A phenylalanine on a β-strand is the landmark of this site, with side chains from the binder's framework, CDR2 and CDR3 gathered around it. It belongs to the target, a PqqD family peptide modification chaperone from Actinomycetes. The binder is a 125-residue nanobody.

Target sequence: MVGTSYPRGGDSMSKLHPMPDVHQVSTADGTVLLAADRGHFYGLNPAGSVIWTALCEGNTVDQVIRELGTRFDTPPDRIRGDVTDLVAQLCDRGLLAIG

Starting nanobody: QVQLQESGGGLVQAGGSLRLSCAASGRTFSNYNMGWFRQAPGKEREFVATISRDGGSTYYTDSVKGRFTISRDNAKNTVYLQMNSLKPDDTAVYYCAADSSVFLYMSGEEDYDYWGQGTQVTVSS

Folding the sequences together gives this model.
């Protein structure tokens, strides 16, 4: 059944926060998130780690998209879909929520 | 759609080694994170290892860490599982799985969209 999609009314301007039950471990290759209530891990590659960290620090999705475009020399339009998909995936799995 | 076919399973003595291969066909292999899962008789399928689409990130379940190595060759559209120091408890059907997430690679079987048919590994004591 449908998990929570990236909320429409809160997309580029809303702040997001990690859920309190999420444990985070830094690795050489990125970040691993563990949702204690599911017993699963979710690995973030280096770009995903940048996105996660920026969102946890209070940046909006739009701010993150612009930062990634600069860091990886990629037009923001090309990465917006990928970033919003990641946010939706994190929300659907209970790792991230609109605050 | 991507189609996956495992090979390399067989019968091996405890302490031995096997290398499993998973050949991918269809859509671009480099767009997929790849995982290995296994299912022993009478048990639920369990996560073994995963590798990110660019090959830069790997993760292993604790029981295989240090003994198994996942790797990929994007030029050959193939993911591998090198299994060393095999134990009878490693006996299972091993499945290859694929997921198209750009930034995530995951351990939950419900997070993988495409699956192979499986290859049997039997470790005799």
């Amino acid at each position: 059944m449908v998990g929570t999609s990236y909320p429409r009314g809160g997309d580029s301007m809303s702040k997001l926060h990690p859920m309190p039950d999420v444990h985070q471990v830094s690795t050489a290759d990125g970040t691993v998130l563990l949702a204690a209530d599911r017993g699963h891990f979710y690995g973030l590659n280096p770009a995903g780690s940048v996105i996660w960290t920026a969102l946890c620090e209070g940046n909006t999705v739009d701010q993150v998209i612009r930062e990634l475009g600069t860091r990886f020399d990629t037009p923001p339009d090309r990465i917006r879909g990928d970033v919003t998909d990641l946010v939706a995936q994190l929300c659907d799995r209970g790792l991230l929520a609109i605050g | 759609q991507v189609q996956l076919q495992e090979s390399g399973g067989g019968l091996v003595q405890a302490g031995g080694s096997l290398r499993l291969s998973c050949a991918a066909s269809g859509r671009t292999f480099s767009n997929y994170n790849m995982g290995w899962f296994r299912q022993a008789p009478g048990k639920e399928r369990e996560f073994v290892a995963t590798i990110s689409r660019d090959g830069g990130s790997t993760y292993y379940t604790d029981s295989v860490k240090g003994r198994f190595t996942i790797s990929r060759d994007n030029a050959k559209n193939t993911v591998y599982l090198q299994m060393n120091s095999l134990k009878p408890d490693d006996t299972a059907v091993y499945y290859c799985a694929a997921d198209s997430s750009v930034f995530l690679y995951m351990s939950g079987e419900e997070d993988y969209d495409y699956w192979g048919q499986g290859t049997q590994v039997t470790v005799s004591s």

The structures here are models, and every verdict on binding is a prediction drawn from them, not a measurement. Numbering runs sequentially along each chain and follows no antibody scheme.

That phenylalanine is F41. The binder's CDR3 runs beside it, making backbone hydrogen bonds to target F41, G43 and N45 and reaching toward the neighboring helices. Each mutant is built on and compared with the reference, the best design so far, which is initially the starting nanobody.

## Mutant 1: F103E

Binder F103, in CDR3, pairs its backbone with target N45 and rests its ring among the helical residues A47, G48, I51, D82 and L86. With F103E, predicted binding comes out far weaker than for the reference. The mutant cannot be placed reliably, probably because a carboxylate is costly to bury in a largely nonpolar pocket beside the acidic D82.

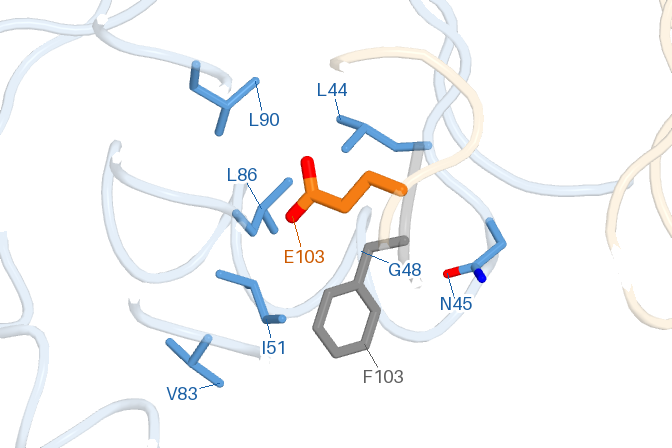
F103E laid onto the reference pose, with the old side chain gray, the new one orange, and target residues including G48, I51 and L86 blue. Throughout, dashed lines are the polar contacts of just the one model drawn; only those that persist from model to model count as bonds in the text.

## Mutant 2: Y105K and D111E

In CDR3, Y105 lies against target F41, G43 and L44 and pairs backbones with G43, while D111 forms a salt bridge with target R93. The predicted binding outlook for Y105K with D111E is strongly negative. No dependable pose emerges. Lysine may suit the nonpolar strand surface poorly, or the longer glutamate may misalign the bridge.

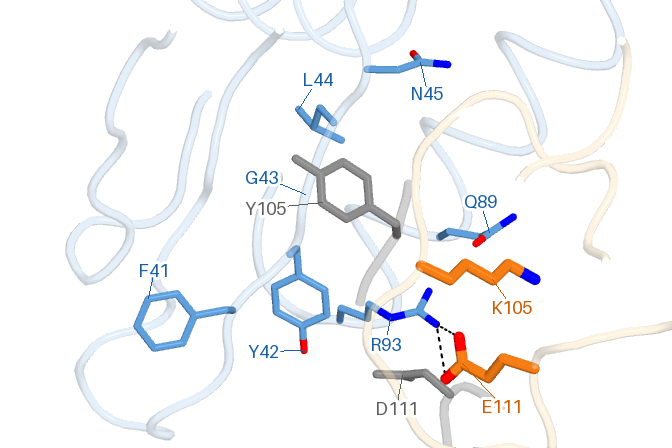
Y105K and D111E, with target F41, G43, L44 and R93.

## Mutant 3: S57Y and V102T

S57 in CDR2 just grazes target D29, and V102 in CDR3 touches target D82 and makes a backbone hydrogen bond to N45. Bearing S57Y and V102T, the binder is predicted to bind less strongly. Threonine keeps valine's contacts, and the new tyrosine reaches target D29, N45 and P46. Binder Y105 gains N45, but both it and T50 leave target F41. That loss may outweigh the gains, though neither swap can be singled out.

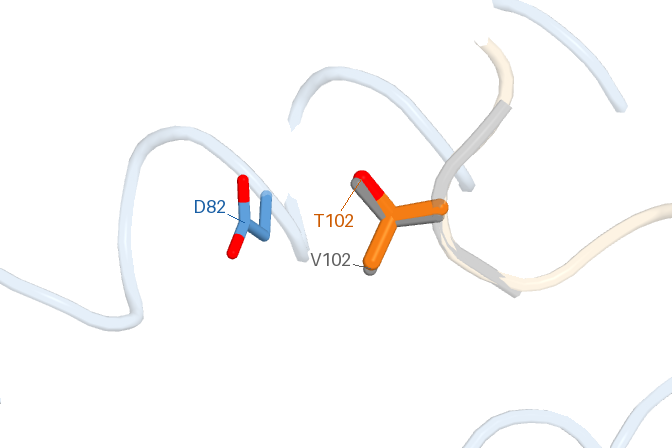
V102T beside target D82.

## Mutant 4: Y59I and S107F

Y59 in CDR2 and S107 in CDR3 both lean on target F41, and the serine also hydrogen-bonds to its backbone. The Y59I, S107F form is expected to grip the target far less tightly. With no trustworthy pose to inspect, one can only suspect that reshaping one or both neighbors of F41 spoils the fit around it.

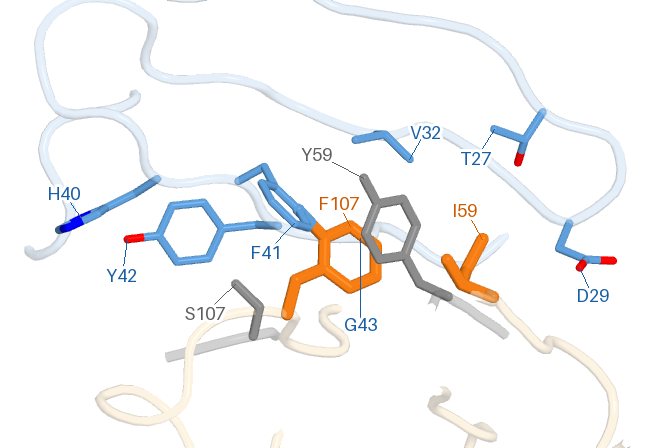
Y59I and S107F, with target V32, H40, F41 and Y42.

## Mutant 5: Y105L

Binder Y105, whose ring covers target F41, G43 and L44, now changes alone. Against the target, the Y105L form is predicted to perform better than the reference, and it becomes the new reference. Leucine gives up the ring's packing but keeps the backbone bond to G43. Binder Y59 gains target V32 and G43, while binder T50 loses F41. A smaller residue at 105 plausibly leaves Y59 room to settle.

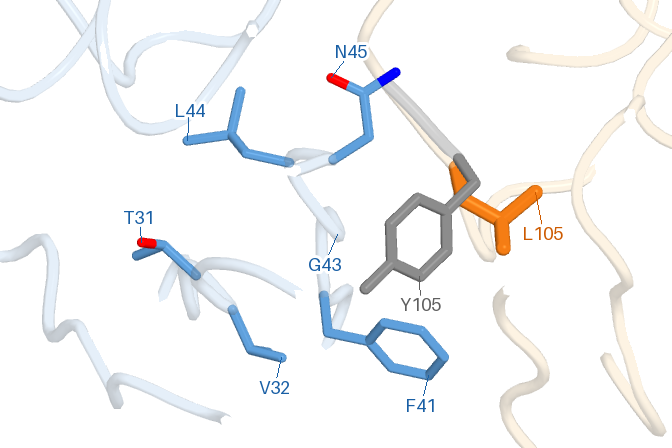
Y105L, with target V32, F41, G43 and L44.

## Mutant 6: L104F and L105V

In CDR3, L104 nestles among target L44, L86, Q89 and L90, and L105 holds the backbone bond to G43. With L104F and L105V, computed binding comes out much weaker than for the reference. Phenylalanine adds target Y42 and R93 but loses L90, while valine keeps the bond and touches G43. The ring may be too bulky for its recess, although valine could share the blame.

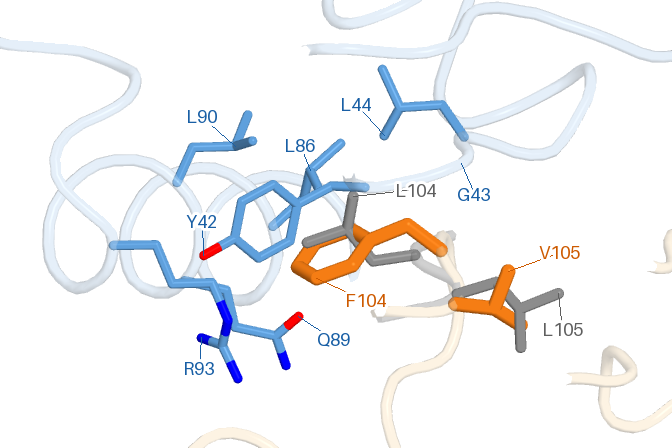
L104F and L105V, with target Y42, G43, L44, L90 and R93.

## Mutant 7: S101N

S101 in CDR3 hydrogen-bonds to Q89 on a target helix. For S101N, the modeled binding outlook is negative. Asparagine bonds to the same partner, so the contacts do not explain the decline.

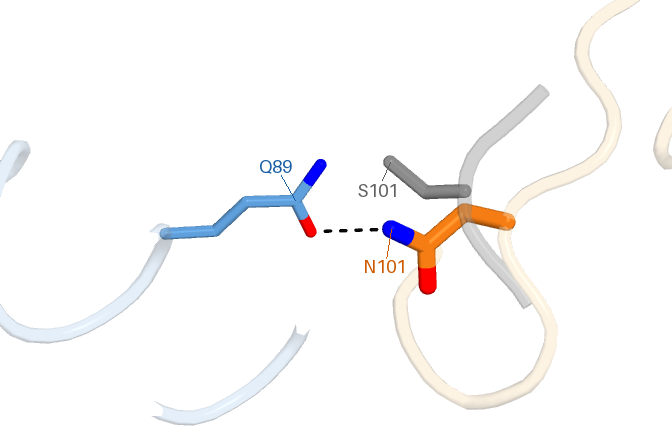
S101N beside target Q89.

## Mutant 8: L104A

This swap trims the binder leucine that meets target L44, L86, Q89 and L90. Bearing L104A, the binder has roughly unchanged predicted binding strength, and the reference keeps its leucine. Alanine reaches only L44, but binder F103 gains target L68 and V83, and binder E110 replaces M106 against target R93. Closer seating of F103 may offset the lost packing.

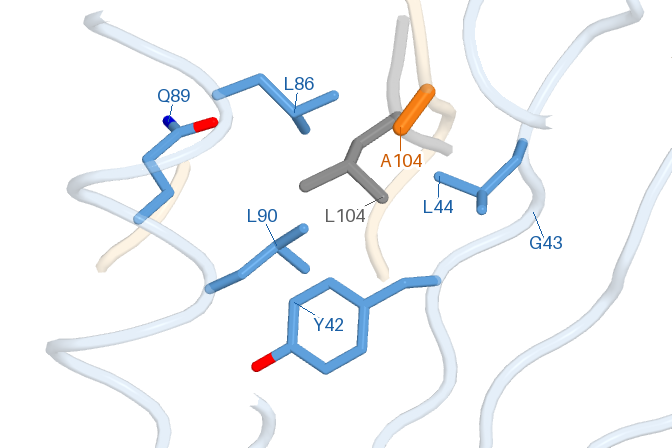
L104A, with target L44, L86, Q89 and L90.

## Mutant 9: S107K

Binder S107 touches target F41 and hydrogen-bonds to its backbone. The S107K form is predicted to grip far less tightly. Lysine abandons those contacts for target Y42. Binder F47, in the framework, and Y59 also come off F41, and L104 leaves target L86, despite some gains elsewhere. A long, positive side chain probably disrupts the cluster around F41.

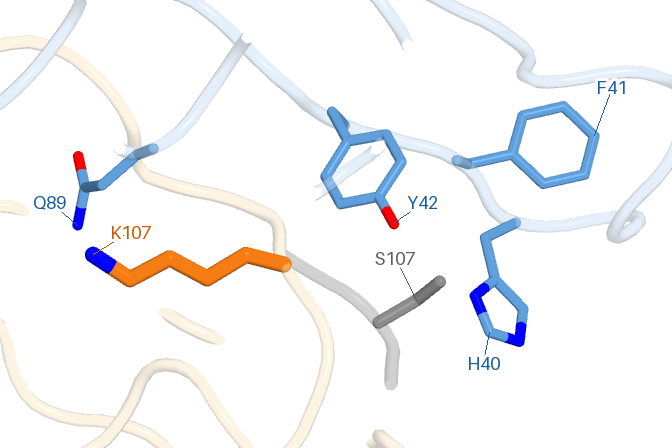
S107K, with target H40, F41 and Y42.

## Mutant 10: F103I

Binder F103 fills the helical pocket around target G48, I51 and L86. Against the target, the F103I form is expected to perform worse than the reference. The binder shifts, taking isoleucine to target Y42, L44, Q89 and L90. The backbone bonds to N45 disappear, binder L104 now pairs with target G43, and binder F47 and Y59 leave F41. Hydrophobicity alone seems insufficient, and the ring's shape may keep the loop in register.

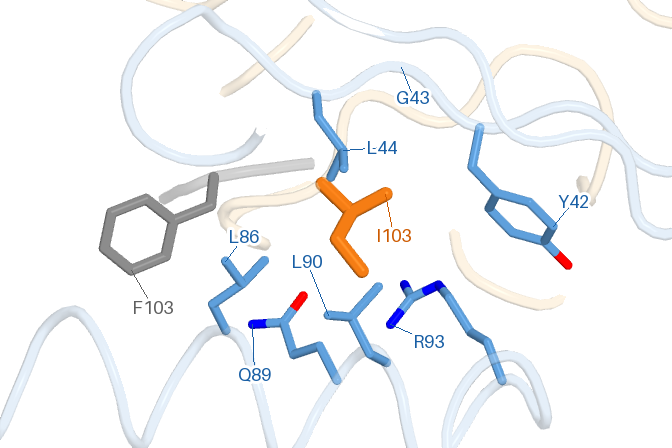
F103I, with the reference laid onto the mutant's pose near target Y42, L44, Q89 and L90.

## Mutant 11: S57A and L104N

Binder S57 scarcely reaches target D29, whereas L104 sits against target L44, L86, Q89 and L90. With S57A and L104N, predicted binding falls far below that of the reference. The model finds no convincing arrangement. A polar amide among leucines is the likelier cause, but the pair does not isolate it.

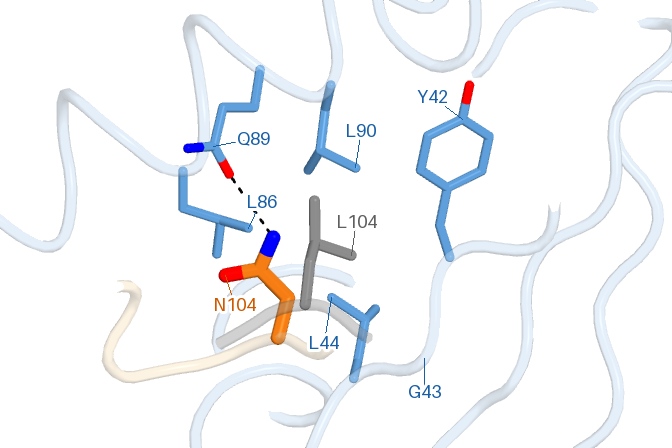
L104N, with target L44, L86, Q89 and L90.

## Mutant 12: L104H

Binder L104 now changes alone in that same leucine-lined recess. The computed binding outlook for L104H is strongly negative. Histidine keeps target L44 and L86 and hydrogen-bonds to Q89, but loses L90, while binder M106 leaves target R93. Since alanine is tolerated, a bulky or polar occupant appears to cost more than a partly empty recess.

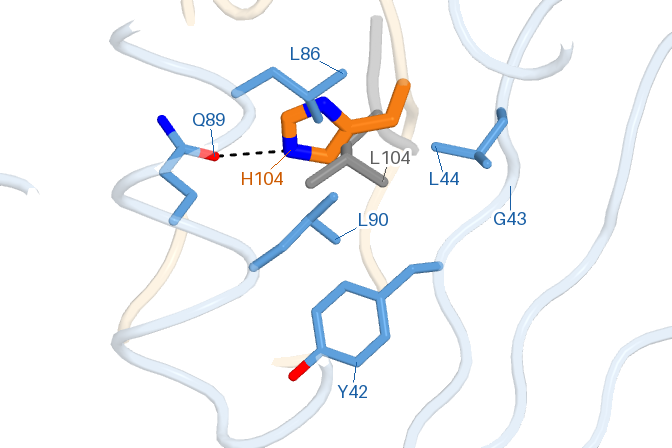
L104H, with target L44, L86, Q89 and L90.

## Mutant 13: D111L

Binder D111 pairs its negative charge with target R93. Bearing D111L, the binder is predicted to bind much less strongly. Leucine still touches the arginine but cannot form a salt bridge, and binder L104 loses target L90. The charge pairing is probably what makes this contact valuable.

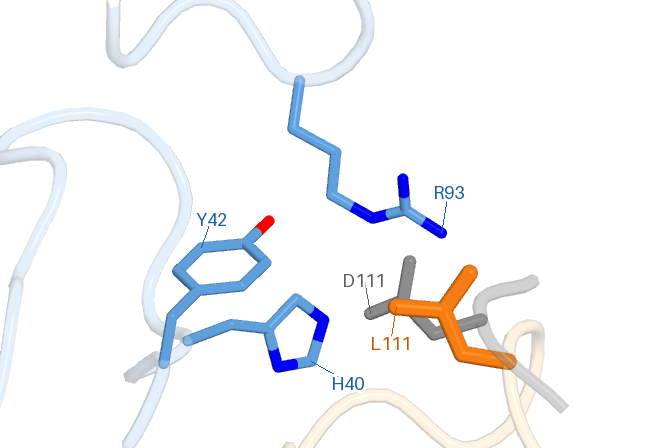
D111L, with target H40, Y42 and R93.

## Mutant 14: L105T and S107D

Binder L105 and S107 pair their backbones with target G43 and F41, respectively. The L105T, S107D form is predicted to grip more tightly, and both swaps pass into the reference. Threonine preserves the G43 bond. Aspartate loses the backbone-to-backbone pairing, yet still touches F41 and bonds to its backbone, and adds packing and a hydrogen bond with target H40. That new partner may explain the gain, though neither swap is tested alone.

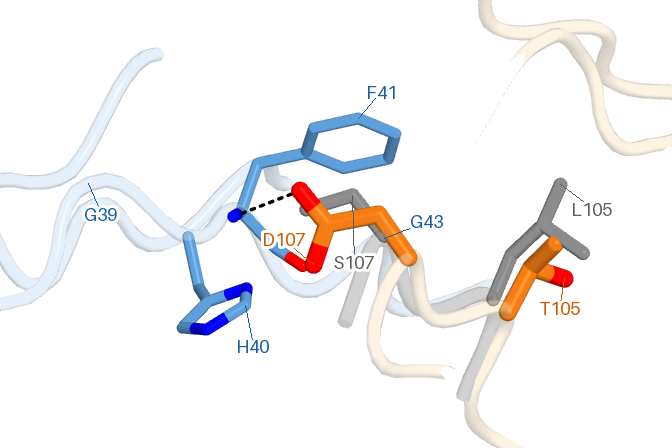
L105T and S107D, with target H40, F41 and G43.

## Mutant 15: Y59F and D111N

Binder Y59 lies over target V32, F41 and G43, and D111 bridges to target R93. The Y59F, D111N form is predicted to perform far worse than the reference. Phenylalanine retains tyrosine's contacts, while asparagine meets R93 with packing and a hydrogen bond. Loss of the charge would fit the D111L result, but Y59F may contribute too.

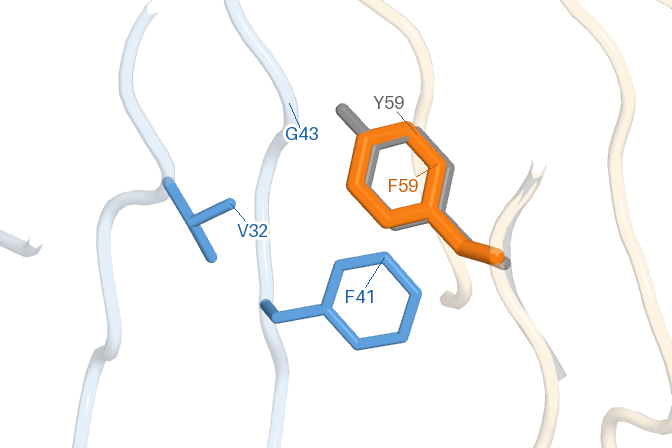
Y59F, with target V32, F41 and G43.

## Mutant 16: T105D

Binder T105 engages target G43 through its backbone. With T105D, modeled binding comes out far weaker than for the reference. The mutant's placement is uncertain. Leucine and threonine both fit here, so the likely problem is a charge held against the strand with little access to water.

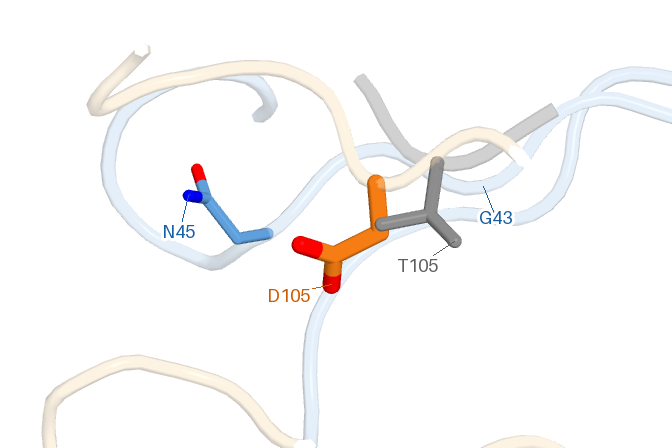
T105D, with target G43 and N45.

## Mutant 17: Y59F and F103Y

These swaps remove a hydroxyl from binder Y59, over target V32, F41 and G43, and add one to F103 in the helical pocket. The predicted binding outlook for Y59F with F103Y is strongly negative. F59 keeps its partners and Y103 stays in the pocket, but without reaching target L68. Binder T105 gains a hydrogen bond to G43, and M106 loses target R93. Burying the hydroxyl may be costly, although Y59F, never tested alone, cannot be cleared.

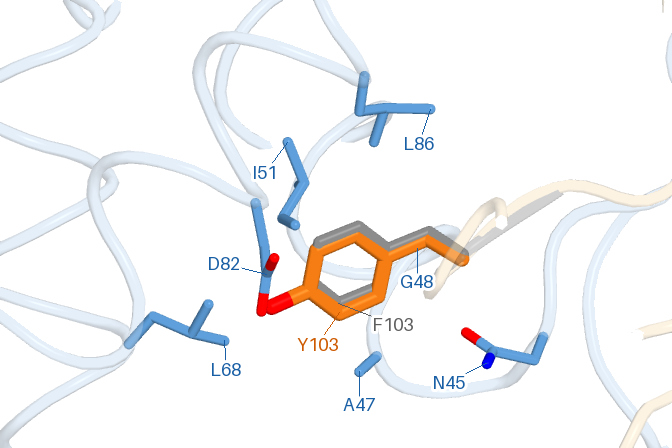
F103Y, with target G48, I51, L68, D82 and L86.

## What the target wants

The best design carries Y105T, reached by way of leucine, and S107D. It is predicted to bind better than the starting nanobody, with moderate confidence in the modeled interface.

Final sequence: QVQLQESGGGLVQAGGSLRLSCAASGRTFSNYNMGWFRQAPGKEREFVATISRDGGSTYYTDSVKGRFTISRDNAKNTVYLQMNSLKPDDTAVYYCAADSSVFLTMDGEEDYDYWGQGTQVTVSS

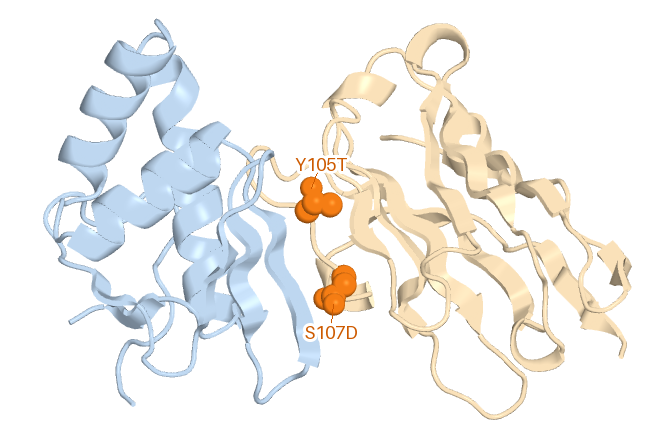
The whole final complex, with the target pale blue, the binder pale orange, and the side chains changed by Y105T and S107D as orange spheres.

The predictions favor a CDR3 that hydrogen-bonds along the target backbone from F41 to N45, anchored by phenylalanine at binder 103 in the helical pocket and aspartate at 111 opposite target R93. Binder 104 suits a modest aliphatic side chain, either leucine or alanine, and 101 does better with serine than asparagine. An uncharged residue smaller than tyrosine is favored at 105, and the best combination joins threonine there with aspartate at 107, facing target H40. Binder F47 and Y59 complete the packing around target F41.

They disfavor charge at binder 103 or 105, a branched replacement for the ring at 103, a bulky polar group at 104, lysine at 107 and loss of the negative charge at 111. Extra contacts elsewhere do not appear to repay a disturbed pocket, strand register or salt bridge.